The target is a spore coat protein from Desulfuribacillus.

Target sequence: MSNMSPMKQMTLSEKDLMYINDELNTELLMVKRYHEAAQQVTDQELQHAFRQACDMHQRHYQTILSHLQGMSQGQMQ

Starting nanobody, numbered sequentially along the chain: QVQLQESGGGLVQSGGSLRLSCAASRNIFGDGTMGWYRQAPGNQRELVASIVGTSVGLYVDSVKGRFTISRDIAENTVYLQMNSLNPEDTAVYYCKGNIVTSPGKTSYWGKGTQVTVSS

The predicted pose of the binder on its target:
Amino acid sequence: MSNMSPMKQMTLSEKDLMYINDELNTELLMVKRYHEAAQQVTDQELQHAFRQACDMHQRHYQTILSHLQGMSQGQMQ
Amino acid sequence: QVQLQESGGGLVQSGGSLRLSCAASRNIFGDGTMGWYRQAPGNQRELVASIVGTSVGLYVDSVKGRFTISRDIAENTVYLQMNSLNPEDTAVYYCKGNIVTSPGKTSYWGKGTQVTVSS
């Protein structure tokens, strides 16, 4: 395999792709965990904090994806 | 339990094309990433393409522009269209699915399908 190094913005080696997949799957896990946590607690301030955390991880997911493809958040929702 | 079954491998001439399919036994699309890996004799299994969501394909440089990953959500199937094949693409190709559920993540592998590219 020749020329696997970055030559342009967002060049992907196999190792880069593996890290990206791990990070995307982790962000999705955190979204799901905070979503479930918000549904299970009765304290309103805690519910709000969990929803905010859920939203933050959704934004992280879209930010990562946008850098990879130059795509807007709308394609992944 | 999720089972992944690859198909579409075979023997092809250099410059030829093949389309691999990976059928899942239940709907797992829309959760984690799914990907195609390959393993040539004497080498480690390497990731070559992955799909995020329904349509965002990511590729390593060695296959970019030649391979296209796609999925059919209704059929629970992921595809790898492989064009302009060369002998260096000869390998067993594996499908991997990632299931992301709270509280954790689980991965599933297919059994593999052989792709052989002759000169």

Nothing here is measured in a laboratory: the structures are predicted, and every effect is judged from the computed interface.

## Mutant 1: Y59F

With Y59F in the binder's CDR2, predicted affinity falls below that of the starting design, our first template. Y59 only grazes target L12 and L17, yet removing its hydroxyl leaves the mutant without a reliable binding pose. Such faint contacts do not explain the loss.

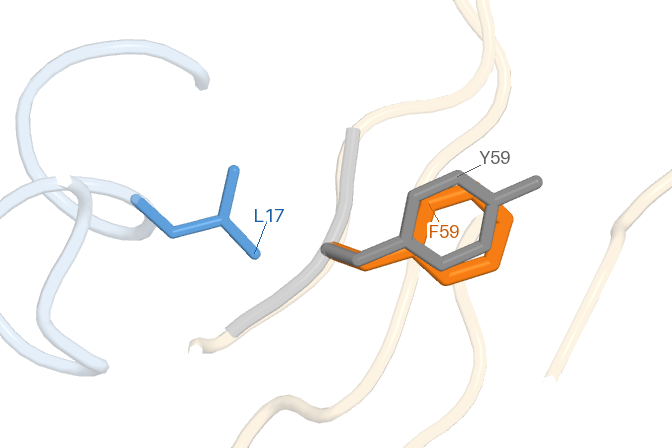
Y59F is overlaid on the template's pose near target L17, with the old side chain gray, the new one orange and target residues blue. Throughout, dashed lines are the polar contacts of just the one model drawn; the text counts only contacts that most of the models share.

## Mutant 2: S102G

The CDR3 change S102G brings a large predicted loss. In the template, S102 rests against target K32, R33 and E36 and hydrogen-bonds to E36. The mutant cannot be placed with confidence. Glycine removes the hydroxyl and makes a loop more flexible, and either effect could weaken this end of the interface.

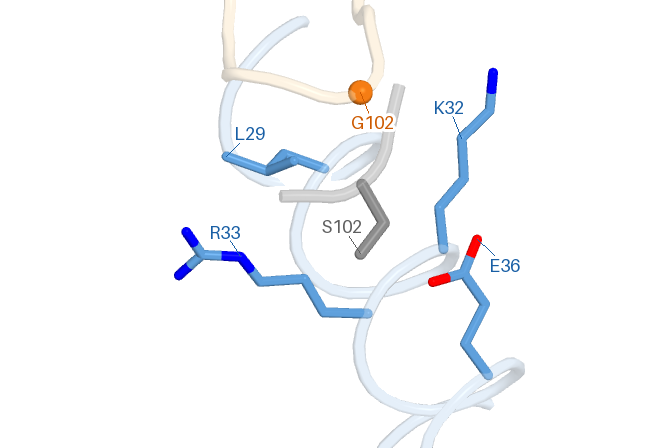
S102G is overlaid on the template's pose beside target L29, K32, R33 and E36.

## Mutant 3: G53S and L58R

Together, G53S and L58R in CDR2 are strongly disfavored by the calculation. G53 only brushes target Y61, whereas L58 sits among target L12, L17 and L68. No dependable pose emerges. Placing a charge among leucines is a plausible cause, although the pair does not separate the two changes.

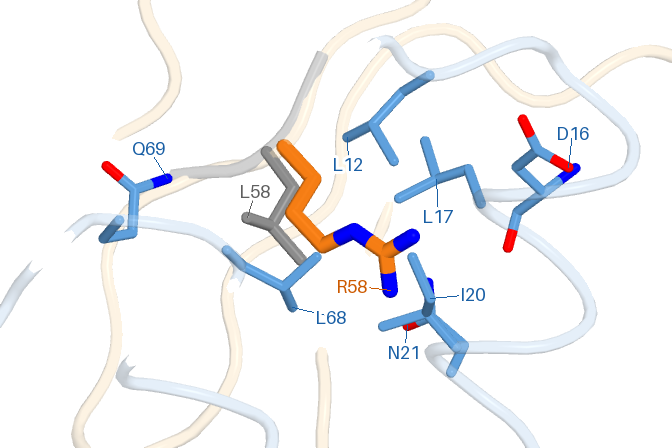
L58R is superimposed on the template's pose among target residues including L12, L17, I20 and L68.

## Mutant 4: S50A

Predicted affinity falls with S50A in CDR2. The serine hydrogen-bonds to target N21, and the alanine mutant has no well-defined pose. Because alanine differs only in lacking the hydroxyl, we infer that this polar contact helps position the binder.

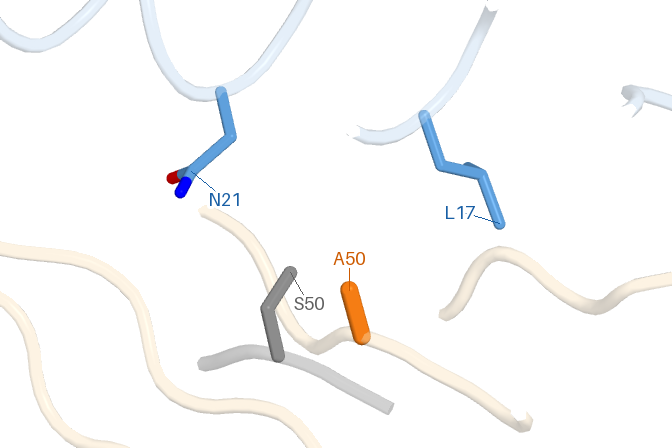
S50A is shown beside target L17 and N21.

## Mutant 5: N98S

N98S, in CDR3, sharply lowers predicted affinity. The asparagine makes only marginal contact with target N25, so the interface does not explain why the mutant's placement becomes uncertain. N98 may instead support the shape of its own loop.

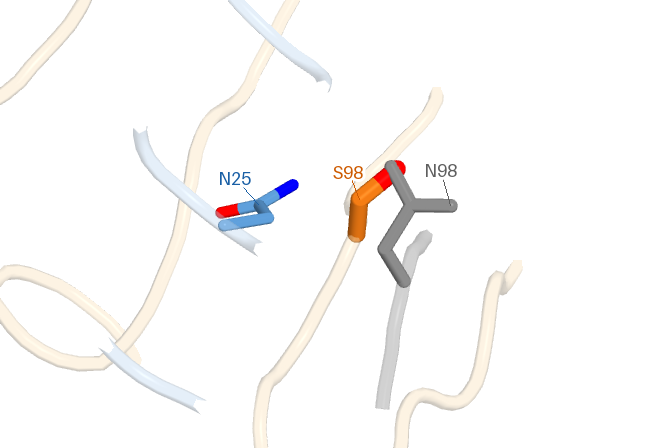
N98S is shown beside target N25.

## Mutant 6: G32H and T33Q

The neighboring CDR1 changes G32H and T33Q give a predicted loss. G32 lies at the fringe of target N25 and L28, while T33 hydrogen-bonds to target N21 and N25 and presses against N21 and L24. The mutant yields no convincing complex. Glutamine may be too long to reproduce those bonds, but the added histidine could also be responsible.

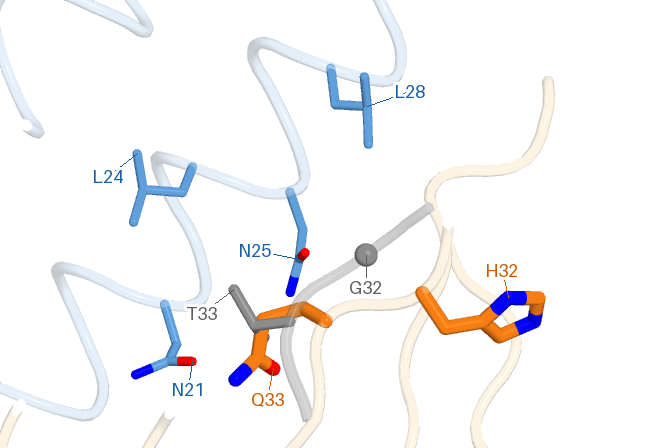
G32H and T33Q are overlaid on the template's pose near target N21, L24, N25 and L28.

## Mutant 7: D31Y

The calculation strongly disfavors D31Y in CDR1. D31 forms a salt bridge with target K32, and with tyrosine in its place the binder has no reliable pose. A bulky, neutral ring may suit the surroundings of this lysine less well than an acidic side chain does, although this does not establish that the bridge itself is required.

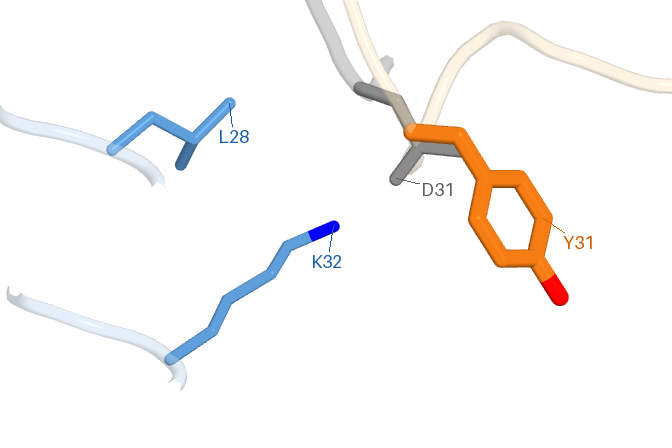
D31Y is superimposed on the template's pose beside target L28 and K32.

## Mutant 8: G53L and T101F

Combining G53L in CDR2 with T101F in CDR3 causes a large predicted loss. Both original residues make only glancing contact, G53 with target Y61 and T101 with target L29 and K32. The mutant cannot be positioned confidently. Light contact need not mean spare room, and either larger side chain might crowd the interface or distort its loop.

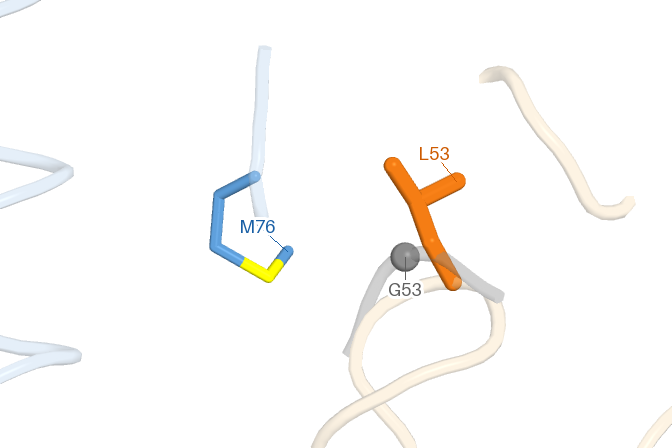
G53L is overlaid on the template's pose near target M76.

## Mutant 9: P103R

Predicted affinity rises with P103R in CDR3. Proline skims target L29 and R33, and arginine skims only R33, so the new side chain's contacts do not account for the gain. Elsewhere, binder S102 adds a backbone hydrogen bond with target R33, and binder T33 settles against target N25. Removing proline's constraint may let the loop fit better. This mutant becomes the template.

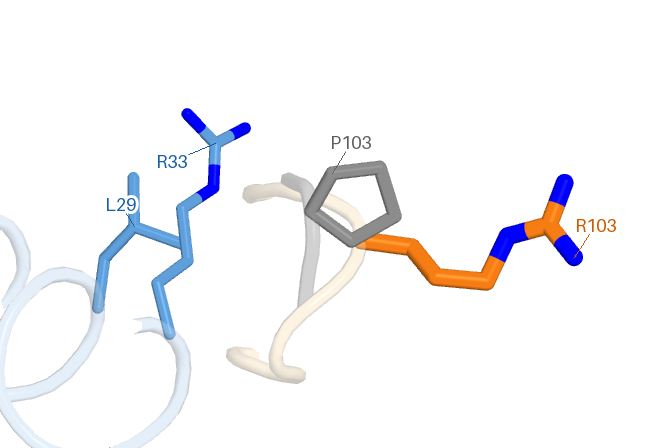
P103R is shown beside target L29 and R33.

## Mutant 10: S50T and S102L

When S50T in CDR2 accompanies S102L in CDR3, predicted affinity falls steeply. Both serines form hydrogen bonds in the template, S50 with target N21 and S102 with target E36, and the mutant has no trustworthy pose. Threonine keeps a hydroxyl and leucine does not, which makes S102L the likelier cause, though this pair alone cannot show it.

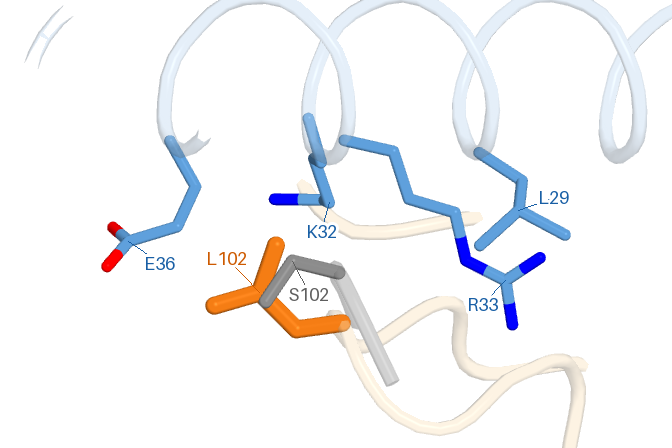
S102L is shown with target L29, K32, R33 and E36.

## Mutant 11: V56I and K105V

V56I in CDR2 and K105V in CDR3 are jointly favored by the calculation. Isoleucine keeps valine's contacts with target L65 and Q69 and also reaches L68. At binder position 105, valine still meets target N25 but gives up lysine's contact with L29 and hydrogen bond to T26. The salt bridge between binder D31 and target K32, seen in the starting design, reappears.

Fuller packing against the target's leucines is a reasonable explanation, but neither change is tested alone. Both pass into the template alongside P103R.

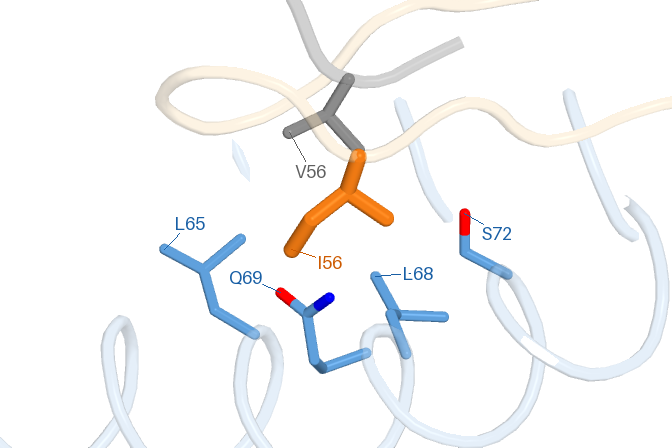
V56I is shown against target L65, L68, Q69 and S72.

## Mutant 12: I56W and L58Y

Two aromatic changes in CDR2, I56W and L58Y, produce a large predicted loss. In the template, I56 covers target L65, L68 and Q69, and L58 lies against target L12, L17, I20 and L68. The mutant's placement is unresolved. This surface is mostly hydrophobic, but one or both rings are probably too large or too rigid for it.

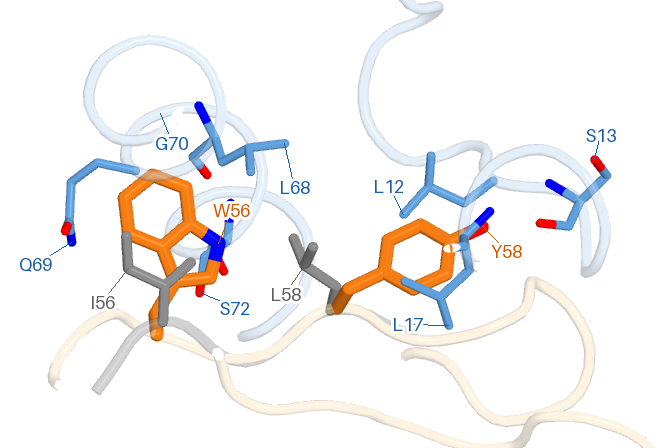
I56W and L58Y are overlaid on the template's pose near target residues including L12, L17, L68 and Q69.

## Mutant 13: S102L

On its own, S102L in CDR3 is strongly disfavored. Leucine still lies against target K32, R33 and E36 and makes a backbone hydrogen bond with R33, but serine's hydrogen bond to E36 is gone. Farther away, binder G57 loses its backbone bond to target S72, and binder L58 loses contact with target L12.

Glycine and leucine both give large predicted losses here, which suggests that the hydroxyl matters and that packing cannot replace it.

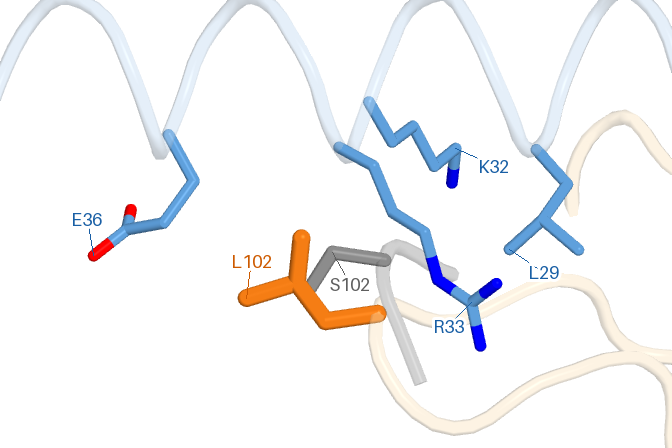
S102L is shown against target L29, K32, R33 and E36.

## Mutant 14: D31E and S50T

Pairing D31E in CDR1 with S50T in CDR2 yields a predicted gain. E31 gives up the salt bridge to target K32 and only brushes target L28, so that bridge appears dispensable. T50, like serine, touches target L17 and hydrogen-bonds to N21. Elsewhere, binder L58 trades target L17 for M71 and S72, binder V60 picks up L17, and binder V100 loses its backbone bond with target K32.

The contacts of the changed residues do not explain the gain, which may reflect a small resettling of the interface. Neither change can be credited alone, and both join the template.

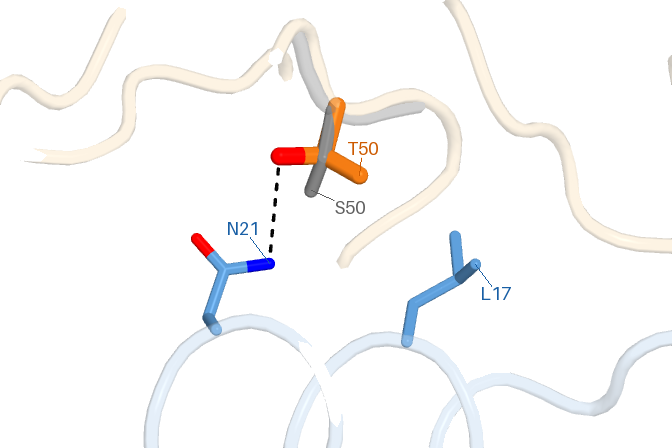
S50T is shown beside target L17 and N21.

## Mutant 15: G32M and V52H

Predicted affinity falls with G32M in CDR1 and V52H in CDR2. Glycine grazes target N25 and L28, whereas methionine finds no consistent partner. Histidine keeps valine's contact with target L24 but exchanges L65 for L68. Although some contacts form elsewhere, binder T33 loses its hydrogen bond to target N21 and its packing against N21 and L24. Either larger residue may be displacing this threonine.

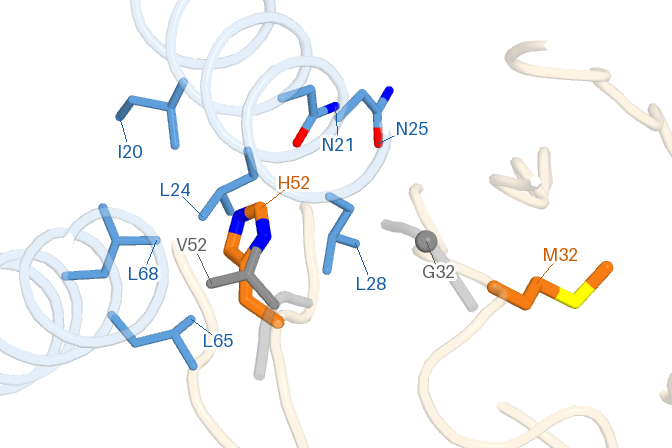
G32M and V52H are shown among target residues including N21, L24, L28, L65 and L68.

## Mutant 16: G53S

Taken alone, G53S in CDR2 is disfavored by the calculation. Serine packs against target L65, which glycine scarcely reaches. However, binder L58 exchanges target M71 for L17, binder Y59 leaves target Q75, and binder K64 loses its hydrogen bond to the backbone of target M10. Even a small side chain here seems to gain a local contact at the expense of the wider fit.

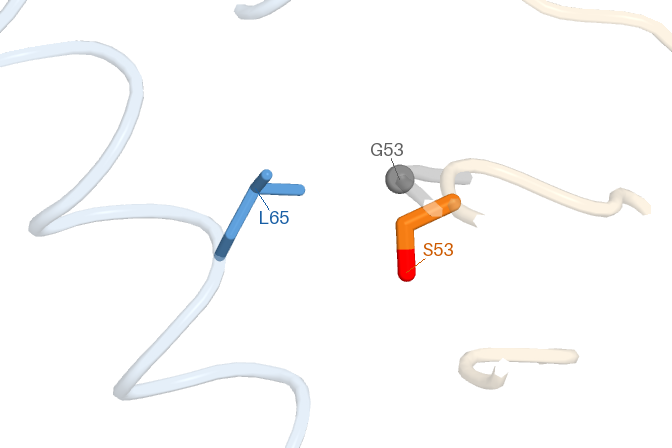
G53S is shown beside target L65.

## Mutant 17: L58V

The CDR2 change L58V lowers predicted affinity sharply. Leucine spans target L12, I20, L68, M71 and S72, while valine reaches only M10 and L12. The pose shifts: binder I51 and S55 engage target M7 and K8, respectively, and binder T33 loses its hold on target N21 and L24. Leucine's extra length is probably needed to span this patch while keeping the rest of the binder in register.

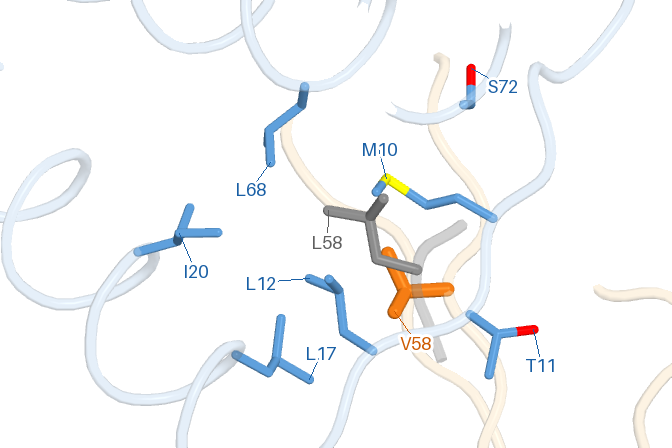
L58V is shown with target residues including M10, L12, I20, L68 and S72.

## Mutant 18: G57M and G104N

G57M in CDR2 and G104N in CDR3 together bring a large predicted loss. M57 keeps the backbone hydrogen bond to target S72 and adds contact with M76, while N104, like the glycine it replaces, hardly meets the target. Despite some new packing elsewhere, binder L47 and K64 lose their hydrogen bonds to target E14 and M10, and binder Y59 parts from target Q75. Either glycine may permit a loop shape that supports these contacts.

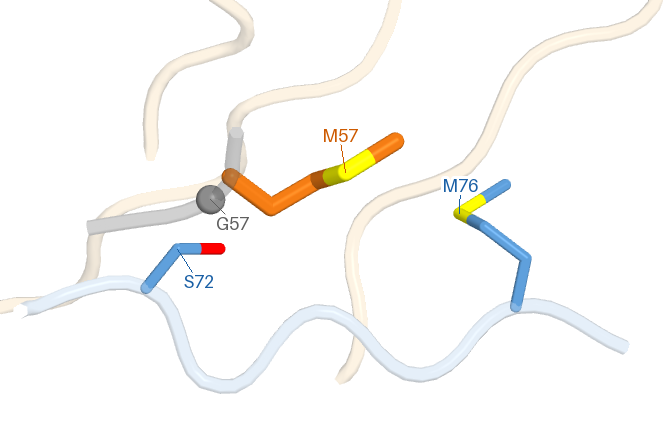
G57M is shown beside target S72 and M76.

## The resulting design

The best design is mutant 14, which carries D31E, S50T, V56I, P103R and K105V. Its interface is confidently modelled, and its predicted affinity is far above that of the starting nanobody.

Final sequence: QVQLQESGGGLVQSGGSLRLSCAASRNIFGEGTMGWYRQAPGNQRELVATIVGTSIGLYVDSVKGRFTISRDIAENTVYLQMNSLNPEDTAVYYCKGNIVTSRGVTSYWGKGTQVTVSS

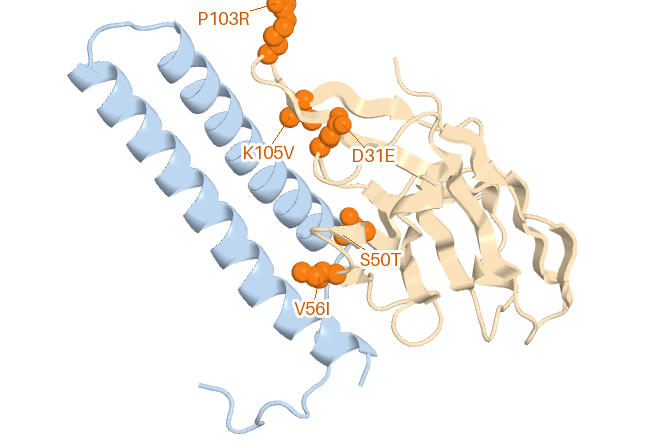
The final complex is shown with the target pale blue, the binder pale orange and the side chains that differ from the start as orange spheres.

## What the predictions favor

Against this target's leucine-rich surface, the predictions favor aliphatic side chains of well-matched size in CDR2. Binder V52 meets target L24 and L65, binder I56 covers target L65, L68 and Q69, and binder L58 reaches from target L12 and I20 to L68, M71 and S72. Framework residues L47 and V60 extend the packing around target L17. Valine at binder position 58 is strongly disfavored, as are the pairs that put arginine at 58 or aromatic rings at 56 and 58.

The target's polar sites favor small hydroxyl-bearing residues: threonine at binder position 33 for target N21 and N25, serine or threonine at 50 for N21, and serine at 102 for E36. Backbone hydrogen bonds involving binder L47, G57, Y59 and D61 further locate the nanobody.

Within the binder, the calculation also favors keeping G53, Y59 and N98, and accepts either acidic residue at 31 but not tyrosine. It prefers arginine to proline at 103. Pairs that enlarge the glycines at 32, 57 or 104 give predicted losses, so the changes to avoid are those that remove a bonding hydroxyl or add local bulk at the expense of the wider fit.